Fitting an antibody to a basic surface of RfaH

An arginine in a loop of the transcriptional antiterminator RfaH, from Polynucleobacter, lay where the two chains of an antibody Fv met, within reach of both. Mutants of this Fv were tried in turn, each made from and compared with the best design so far, called the reference. All structures and binding effects below are model predictions, and experiments might show something different.

Target sequence: MNWYVIHTKPRQEFRAQENLQNQGFEVYLPTISKEVIRSKSLEAKPEPLFARYLFIQLDQLHSNWFPIRSTRGVHQMLRFGMNTDPVKVPNELLELIKEQAKSFGQTTQKIFESNEQVMIQEGPMKGLSGSFQEIQQQANGEMRAMVLIDLLGKLQKIQVPVATLSKLH

Starting Fv: VH: EVQLVESGGGLVQPGRSLRLSCAASGFTFSSYDMHWVRQVPGKGLEWVSGIDDDSGNTGYVKSVKGRFTISRDNAKNSLYLQMNSLRAEDTALYYCVKFPEYDDDDYGDDSWGQGTLVTVSS VL: DIQMTQSPSTLSASVGDRVTITCRASQSISDYLAWYQQKPGKAPKFLIYKADTLARGTPSRFSGSGDGTEFSLTISSLQPDDFATYYCLELLSERNTFGQGTKVEIK

Co-folded model of the target and the binder:
Amino acid sequence: MNWYVIHTKPRQEFRAQENLQNQGFEVYLPTISKEVIRSKSLEAKPEPLFARYLFIQLDQLHSNWFPIRSTRGVHQMLRFGMNTDPVKVPNELLELIKEQAKSFGQTTQKIFESNEQVMIQEGPMKGLSGSFQEIQQQANGEMRAMVLIDLLGKLQKIQVPVATLSKLH
Amino acid sequence: EVQLVESGGGLVQPGRSLRLSCAASGFTFSSYDMHWVRQVPGKGLEWVSGIDDDSGNTGYVKSVKGRFTISRDNAKNSLYLQMNSLRAEDTALYYCVKFPEYDDDDYGDDSWGQGTLVTVSS
Amino acid sequence: DIQMTQSPSTLSASVGDRVTITCRASQSISDYLAWYQQKPGKAPKFLIYKADTLARGTPSRFSGSGDGTEFSLTISSLQPDDFATYYCLELLSERNTFGQGTKVEIK
């Protein structure tokens, strides 16, 4: 059993997930929560962590791969070029994604709001902007933030000292 | 303002063909799934066919599959329904429809045309 | 194909009554369900999206609930403007299906 990548139609990540699950496939769509503060409560709205992508677990010998491409919400199975094998995702990477998605979903009242646009003011990532996810306290008492940045069209998660972040207007 | 304007309906004999057209304006047509829905006067609504934004996925109700073909021309902001081998039970008012997109920030917006009447009678 | 079954087919009620219409899917559609209202001679009017989310302009007396295979539309206090036919629609599969409709009539 290996994990592969599905490229979905725009704005149809959840539809693709549901249709693939209804066919008996095991799929994983990583999400983050966007928190909206109202006068007395927080409201969570799930959003795909990677827009237009989800993961599917398949066995080369036993799974029926044929109906995947024609599933509503699916654009294609991701490949590197024509006549190549589908891209495999290492299990360790997928478990890391699951752990980070779980951590993001537990984020509540922070100095920065979840998904707020921030800019990194110091360090090797200075000048990059991205969306704030959460704050973690380190063993030495230092506060570090998880920030999603867009590098070359792909979202990357980085951890930076909170003191290096500023809000974007 | 979103507008969907159907045309091409009329009176035809069984076994003949019609082509319905829908002219869309007021939104980015190429970004949305589009649909045909029909209604026999005094009866319920029936979804007939749908097509996604790039024509990669189409669907049909069982009673028209193999006889009707949905298509779109994104350069002309137009939706089409080619109806072949028409039967009396295809007689209905045909609507061009944009349903709400589930993951869009603009929840709950849909749009229906005024409908074009197709009558299949000997 | 996913079958959508509405119940009841016809419902008689008075102004002020609480009215509930049900819709059952033959297989799970998650929350990919919409509700429509239609009056004679008019195009359908969109009421509810994602099973429980009111469309822009839908009065607050309307509410939706359900997930999976069973869904309901409730009107908490029926108004004269609410006498109409109501349809559910599944939006998950490639073959979207309307329910057969429920006509709400004056008792």

Numbering runs sequentially along each chain. Antibody residues are labelled heavy-chain or light-chain, and residues without a chain label belong to the target.

The loop arginine, Arg72, formed a salt bridge with heavy-chain Asp33 and hydrogen bonds with light-chain Asn96 and the backbone of light-chain Ser93. In another target loop, Lys9 paired with heavy-chain Asp52, Asp53 and Asp54 of CDR-H2, while CDR-H3 rested against Arg11. Light-chain Leu92, in CDR-L3, lay along the helix carrying Arg15, Glu18 and Asn19, and its backbone hydrogen-bonded to Asn19.

The first mutant, heavy-chain H35Q, left computed binding essentially unchanged. The histidine, in CDR-H1, had only grazed Arg72, and the glutamine did the same. Exchanging one polar side chain for another at so marginal a contact apparently mattered little, and the starting design remained the reference.

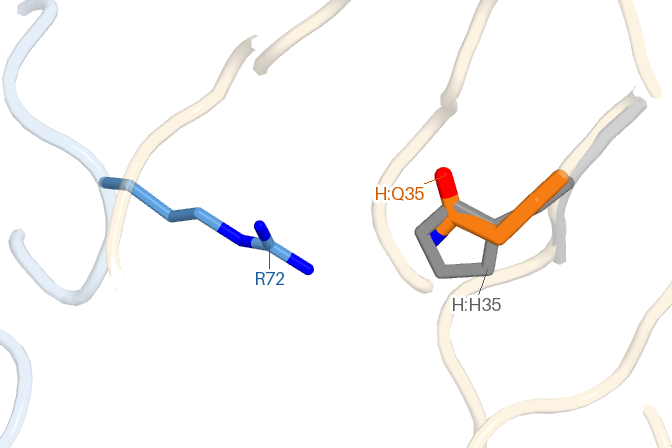
Heavy-chain H35Q near Arg72, with the old binder laid onto the new pose, the old side chain in gray, the new one in orange and the target residue in blue. Throughout, dashed lines are the polar contacts of just the one model drawn; only those that persist from model to model count as bonds in the text.

Heavy-chain S31Y together with light-chain L92I was predicted to diminish binding. The serine, in CDR-H1, had made no lasting contact, whereas the leucine had lain against Arg15, Glu18 and Asn19. The mutant could not be placed reliably on the target, so its contacts were unknown. Isoleucine branches closer to the backbone than leucine and may have fitted the helix less well, but the bulky new tyrosine could also have been responsible.

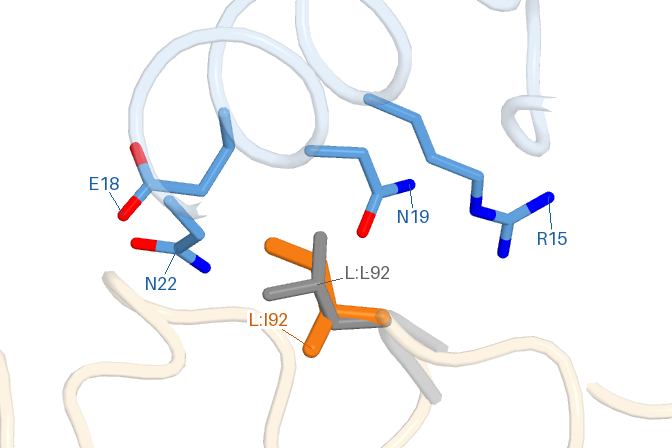
Light-chain L92I with Arg15, Glu18, Asn19 and Asn22, the mutant laid onto the earlier design's pose.

Computed binding also went down with light-chain L92D and N96Y. Again no dependable binding mode emerged. Aspartate put a short, negative side chain where leucine had covered part of the helix, close to the similarly charged Glu18. Tyrosine replaced Arg72's small amide partner with a large ring. Either change could plausibly have unsettled CDR-L3.

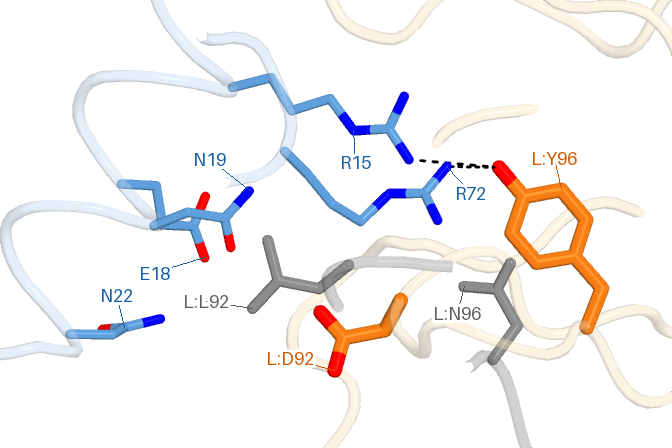
Light-chain L92D and N96Y with Arg15, Glu18, Asn19, Asn22 and Arg72.

The light-chain triple substitution L92E, S93K and E94Q was predicted to be harmful. Before the change, these consecutive residues had respectively lain on the helix, bonded to Arg72 through the backbone, and brushed Ser70 and Arg72. Afterwards the pose was too uncertain to read. An acid near Glu18, an added base near Arg72 and the removal of an acid beside that arginine all looked electrostatically unfavorable, though their effects could not be separated.

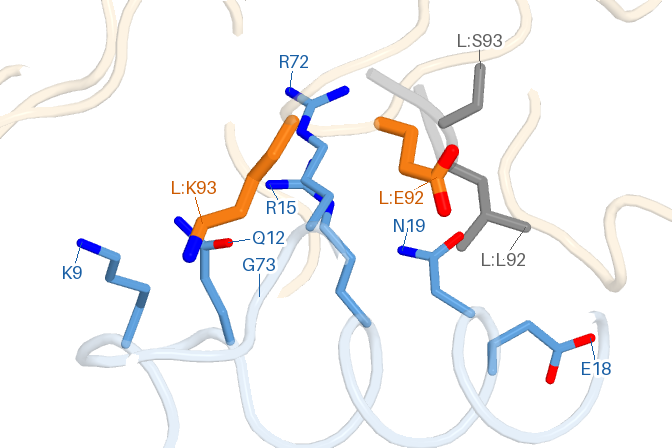
Light-chain L92E and S93K amid target residues including Arg15, Glu18, Asn19 and Arg72, the mutant laid onto the earlier design's pose.

Heavy-chain Y102N, in CDR-H3, was predicted to boost binding. Neither the tyrosine nor the asparagine held a steady contact with the target in this comparison, but the neighboring heavy-chain Glu101 gained a salt bridge with Arg15. The benefit therefore seemed indirect: removing the ring may have let the loop bring an existing acid up to the arginine. This mutant became the reference.

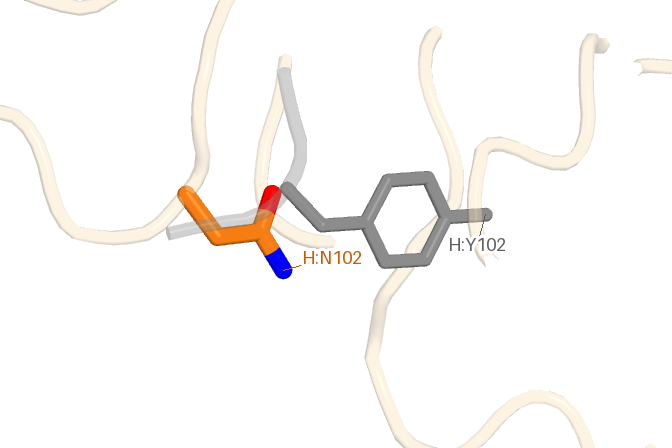
Heavy-chain Y102N, with no target residue close enough to be drawn.

With heavy-chain Y32I and N57W, computed binding went up again. The CDR-H1 tyrosine had made only glancing contact with Arg11, and the isoleucine kept none. In CDR-H2, the asparagine had touched Arg72 and hydrogen-bonded to the backbone of Ser70; tryptophan gave up that bond but still lay against Arg72. A broad indole ring suits the flat guanidinium group and long aliphatic stem of arginine, which may explain the gain, although neither substitution was tested alone. The improvement came even though heavy-chain Asp33 lost salt bridges with Arg15 and Arg72, and light-chain Leu92 no longer packed against Asn19. Both substitutions were carried forward.

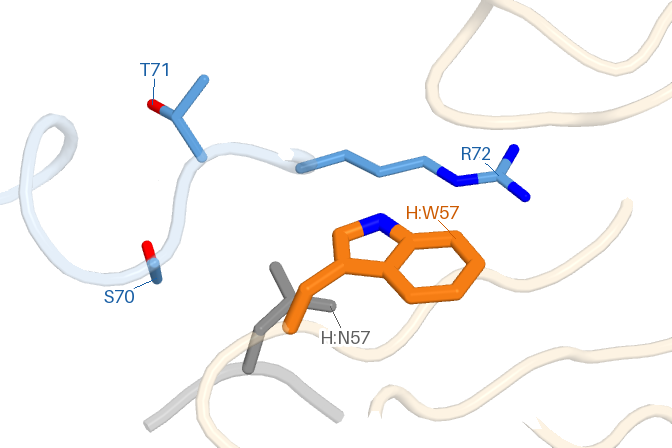
Heavy-chain N57W beside Ser70, Thr71 and Arg72.

Light-chain S93Y with N96Q was predicted to be harmless, but brought no clear gain. Tyrosine kept the backbone hydrogen bond to Arg72, a bond that needs no particular side chain, and glutamine preserved the hydrogen bond that the shorter amide had made to the same arginine. Light-chain Tyr32 lost its packing on Arg15 with little net effect. The reference was unchanged.

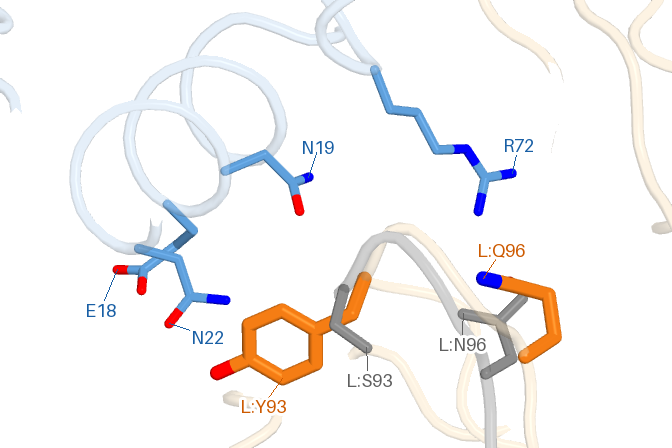
Light-chain S93Y and N96Q with Glu18, Asn19, Asn22 and Arg72.

A mutant combining heavy-chain D54Y and D103L with light-chain T53W was predicted to diminish binding. The new tyrosine rested on His75 in place of a salt bridge to Lys9, and the leucine lost the aspartate's faint contact with Arg11. In CDR-L2, tryptophan reached Arg38, on a target strand, where threonine had made no steady contact. Heavy-chain Asp52 also gained packing on Lys9, and light-chain Asp31 a salt bridge with Arg38. These additions apparently did not repay the removal of two acids facing basic loops, and none of the substitutions was kept.

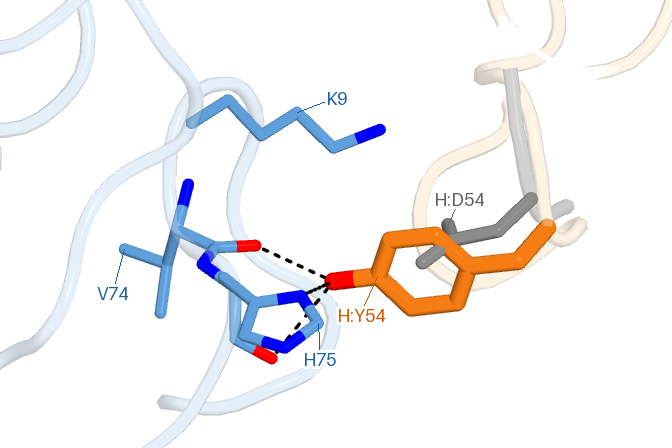
Heavy-chain D54Y with Lys9, Val74 and His75.

Computed binding fell sharply with light-chain L92R and S93E. The arginine formed a salt bridge with Glu18, both new side chains hydrogen-bonded to Asn22, and the backbone bonds to Asn19 and Arg72 survived. What disappeared was the leucine's packing against Arg15 and Glu18. Exposed polar contacts often return little, since water must be displaced to form them, and the new positive charge also lay near Arg15. Every mutant that replaced this leucine had fared worse, which suggested that its shape and nonpolar surface mattered, though it was never changed alone.

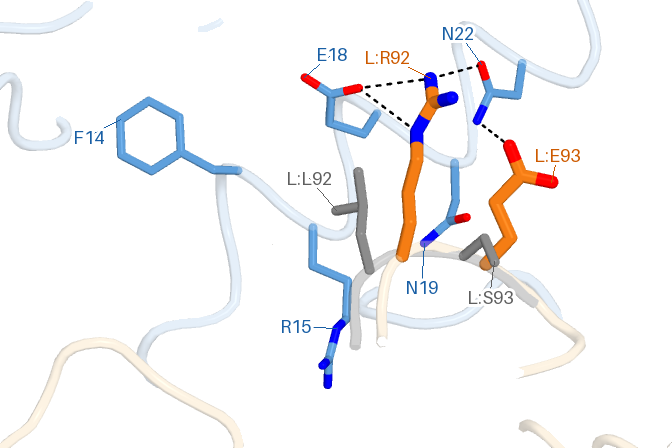
Light-chain L92R and S93E with Phe14, Arg15, Glu18, Asn19 and Asn22.

The light-chain pair D52Y and S93L was predicted to be helpful. The CDR-L2 aspartate had scarcely reached Arg38, whereas tyrosine packed against it, and light-chain Asp31 gained a salt bridge with the same residue. Leucine retained the backbone bond to Arg72, while light-chain Tyr32 lost its packing on Arg15. A ring lying on an arginine may have been worth more than an acid barely in range of it, but the leucine's share was unknown. This mutant became the reference.

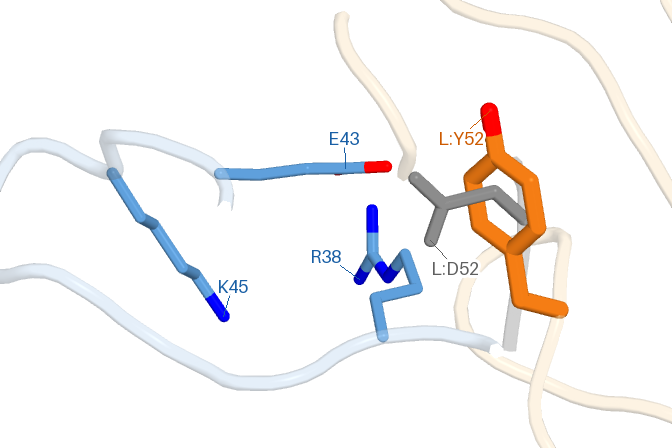
Light-chain D52Y with Arg38, Glu43 and Lys45.

Heavy-chain W57Y and N102D, combined with light-chain E94L, were predicted to diminish binding greatly. In the reference, the tryptophan lay on Arg72, and the asparagine had by now settled against Arg11, bonding to it through the backbone. The glutamate packed on Asn19, bonded to it through its own backbone, and accepted a hydrogen bond from the backbone of Arg72. The mutant had no trustworthy pose. Leucine could not supply that last bond, but the smaller ring and the altered CDR-H3 were also possible causes.

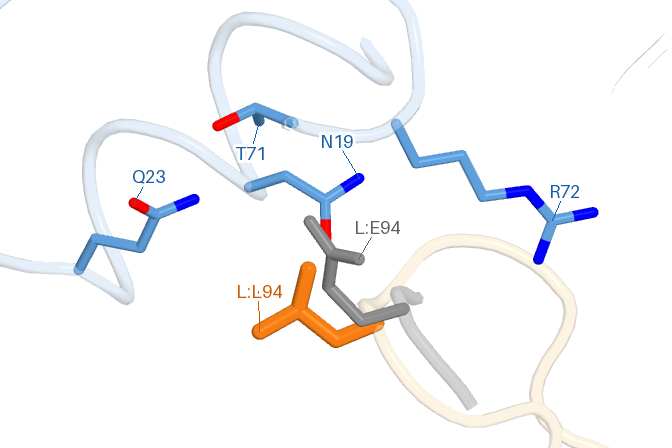
Light-chain E94L with Asn19, Gln23, Thr71 and Arg72.

Heavy-chain Y107L with light-chain E94D made no appreciable difference to computed binding. Neither residue at the CDR-H3 position engaged the target steadily. The aspartate kept the backbone bond to Asn19 but lost the glutamate's packing there and its bond to the Arg72 backbone. Those contacts thus appeared dispensable, at least while the position stayed acidic. The reference was retained.

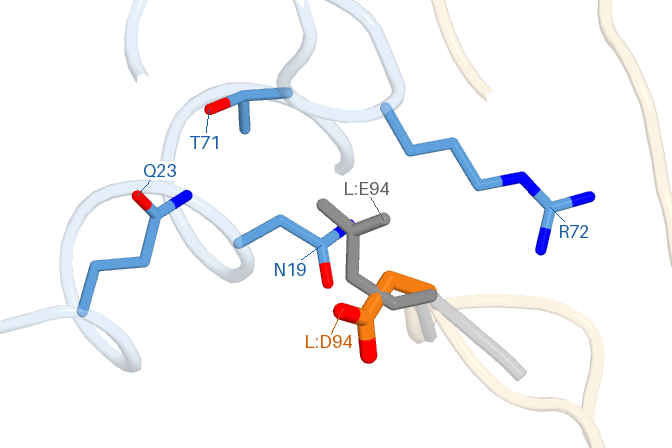
Light-chain E94D with Asn19, Gln23, Thr71 and Arg72.

Light-chain Y52D, E94L and N96Y together were predicted to be very harmful. They removed the ring on Arg38, the acid between Asn19 and Arg72, and the amide bonded to Arg72, and no convincing complex remained. Light-chain E94L and N96Y had each now appeared in two mutants that lost ground, which cast suspicion on both without isolating either.

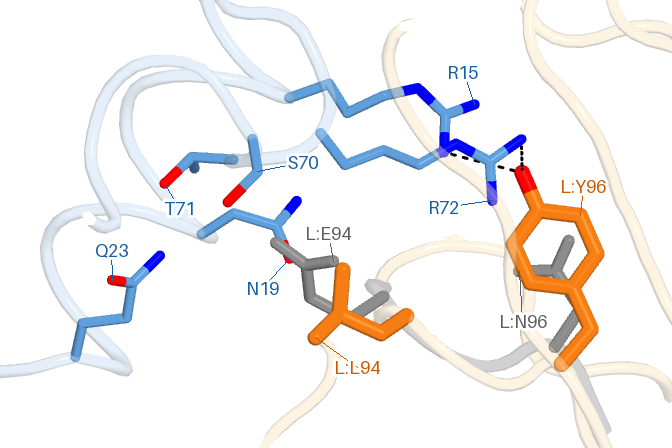
Light-chain E94L and N96Y among target residues including Arg15, Asn19 and Arg72.

When heavy-chain Y107L and light-chain E94D were joined by light-chain R95P, computed binding went up. Because the first two had been neutral together, the gain could be traced to the proline in this background. Like the arginine it replaced, it had no steady target contact, and neither did heavy-chain Leu107. However, light-chain Asp94 now packed on Arg72 while keeping its backbone bond to Asn19. Heavy-chain Asp33 regained its salt bridge with Arg15 and light-chain Gln27 bonded to Asn22, though heavy-chain Asn102 lost its packing on Arg11. Proline may have stiffened CDR-L3 in a suitable shape, and it also removed a positive charge near a basic surface. All three substitutions entered the reference.

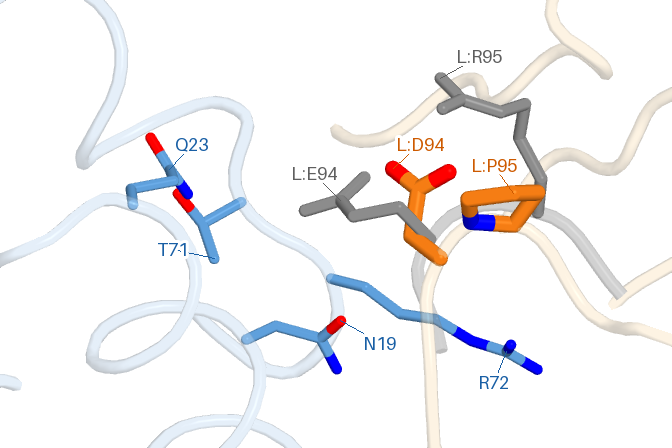
Light-chain E94D and R95P with Asn19, Gln23, Thr71 and Arg72.

Heavy-chain D52H with D54L brought a large drop in computed binding. Both aspartates had formed salt bridges with Lys9. The histidine packed against Lys9, Arg72 and Gly73 and bonded to the Gly73 backbone, while the leucine found no steady partner. Heavy-chain Asp33 switched from Arg15 to Lys9, and a close approach of like charges between light-chain Lys50 and the target's Lys45 disappeared. Neither that relief nor the new packing appeared to compensate for dismantling the acidic cluster, and the mutant was set aside.

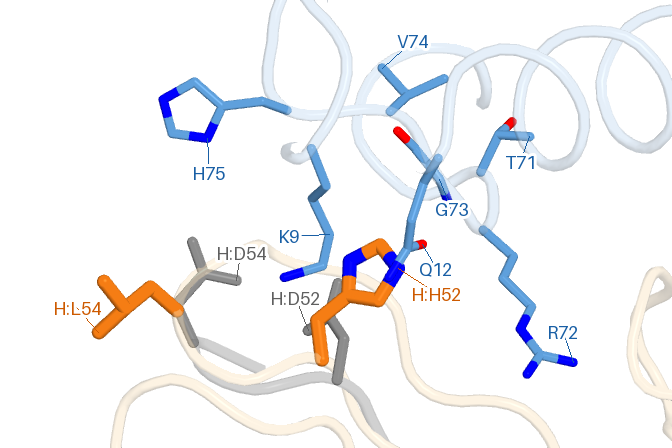
Heavy-chain D52H and D54L among target residues including Lys9, Arg72, Gly73 and His75.

The best design overall carried heavy-chain Y32I, N57W, Y102N and Y107L with light-chain D52Y, S93L, E94D and R95P. It was predicted to bind far better than the starting Fv, with a confidently modelled interface.

Final Fv: VH: EVQLVESGGGLVQPGRSLRLSCAASGFTFSSIDMHWVRQVPGKGLEWVSGIDDDSGWTGYVKSVKGRFTISRDNAKNSLYLQMNSLRAEDTALYYCVKFPENDDDDLGDDSWGQGTLVTVSS VL: DIQMTQSPSTLSASVGDRVTITCRASQSISDYLAWYQQKPGKAPKFLIYKAYTLARGTPSRFSGSGDGTEFSLTISSLQPDDFATYYCLELLLDPNTFGQGTKVEIK

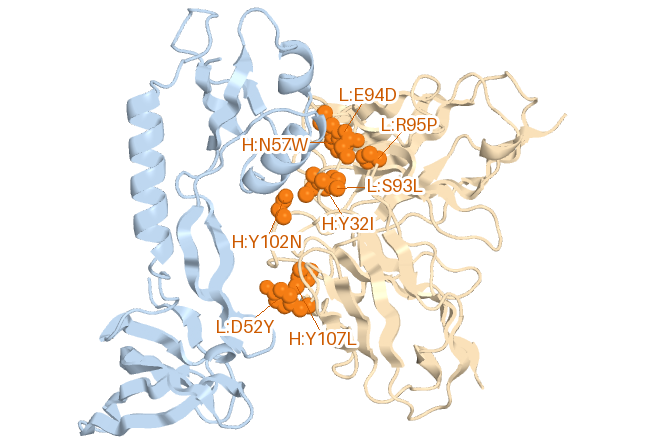
The final complex, with the target in pale blue, the binder in pale orange and the side chains that differ from the start as orange spheres.

Against this basic site, the predictions favored acids placed directly opposite the positive charges: heavy-chain Asp52, Asp53 and Asp54 at Lys9, heavy-chain Asp33 and Glu101 at Arg15, heavy-chain Asp103 at Arg11, and light-chain Asp31 at Lys45. They also favored aromatic rings against arginines, with heavy-chain Trp57 on Thr71 and Arg72 and light-chain Tyr52 on Arg38, although both arrived alongside other substitutions. In CDR-H3, asparagine was preferred to tyrosine at heavy-chain position 102.

In CDR-L3, whose backbone bonded to Arg15, Asn19 and Arg72, the favored pattern was leucine at light-chain position 92, an acid at 94, proline at 95 and a small amide at 96. Light-chain position 93 accepted serine, tyrosine or leucine. The changes to avoid, judging from mutants with several substitutions each, were stripping acids from around Lys9, replacing light-chain Leu92, putting charges at light-chain position 93, and introducing light-chain E94L or N96Y. Extra contacts did not raise predicted binding when they came at the expense of the acidic cluster or the leucine on the helix.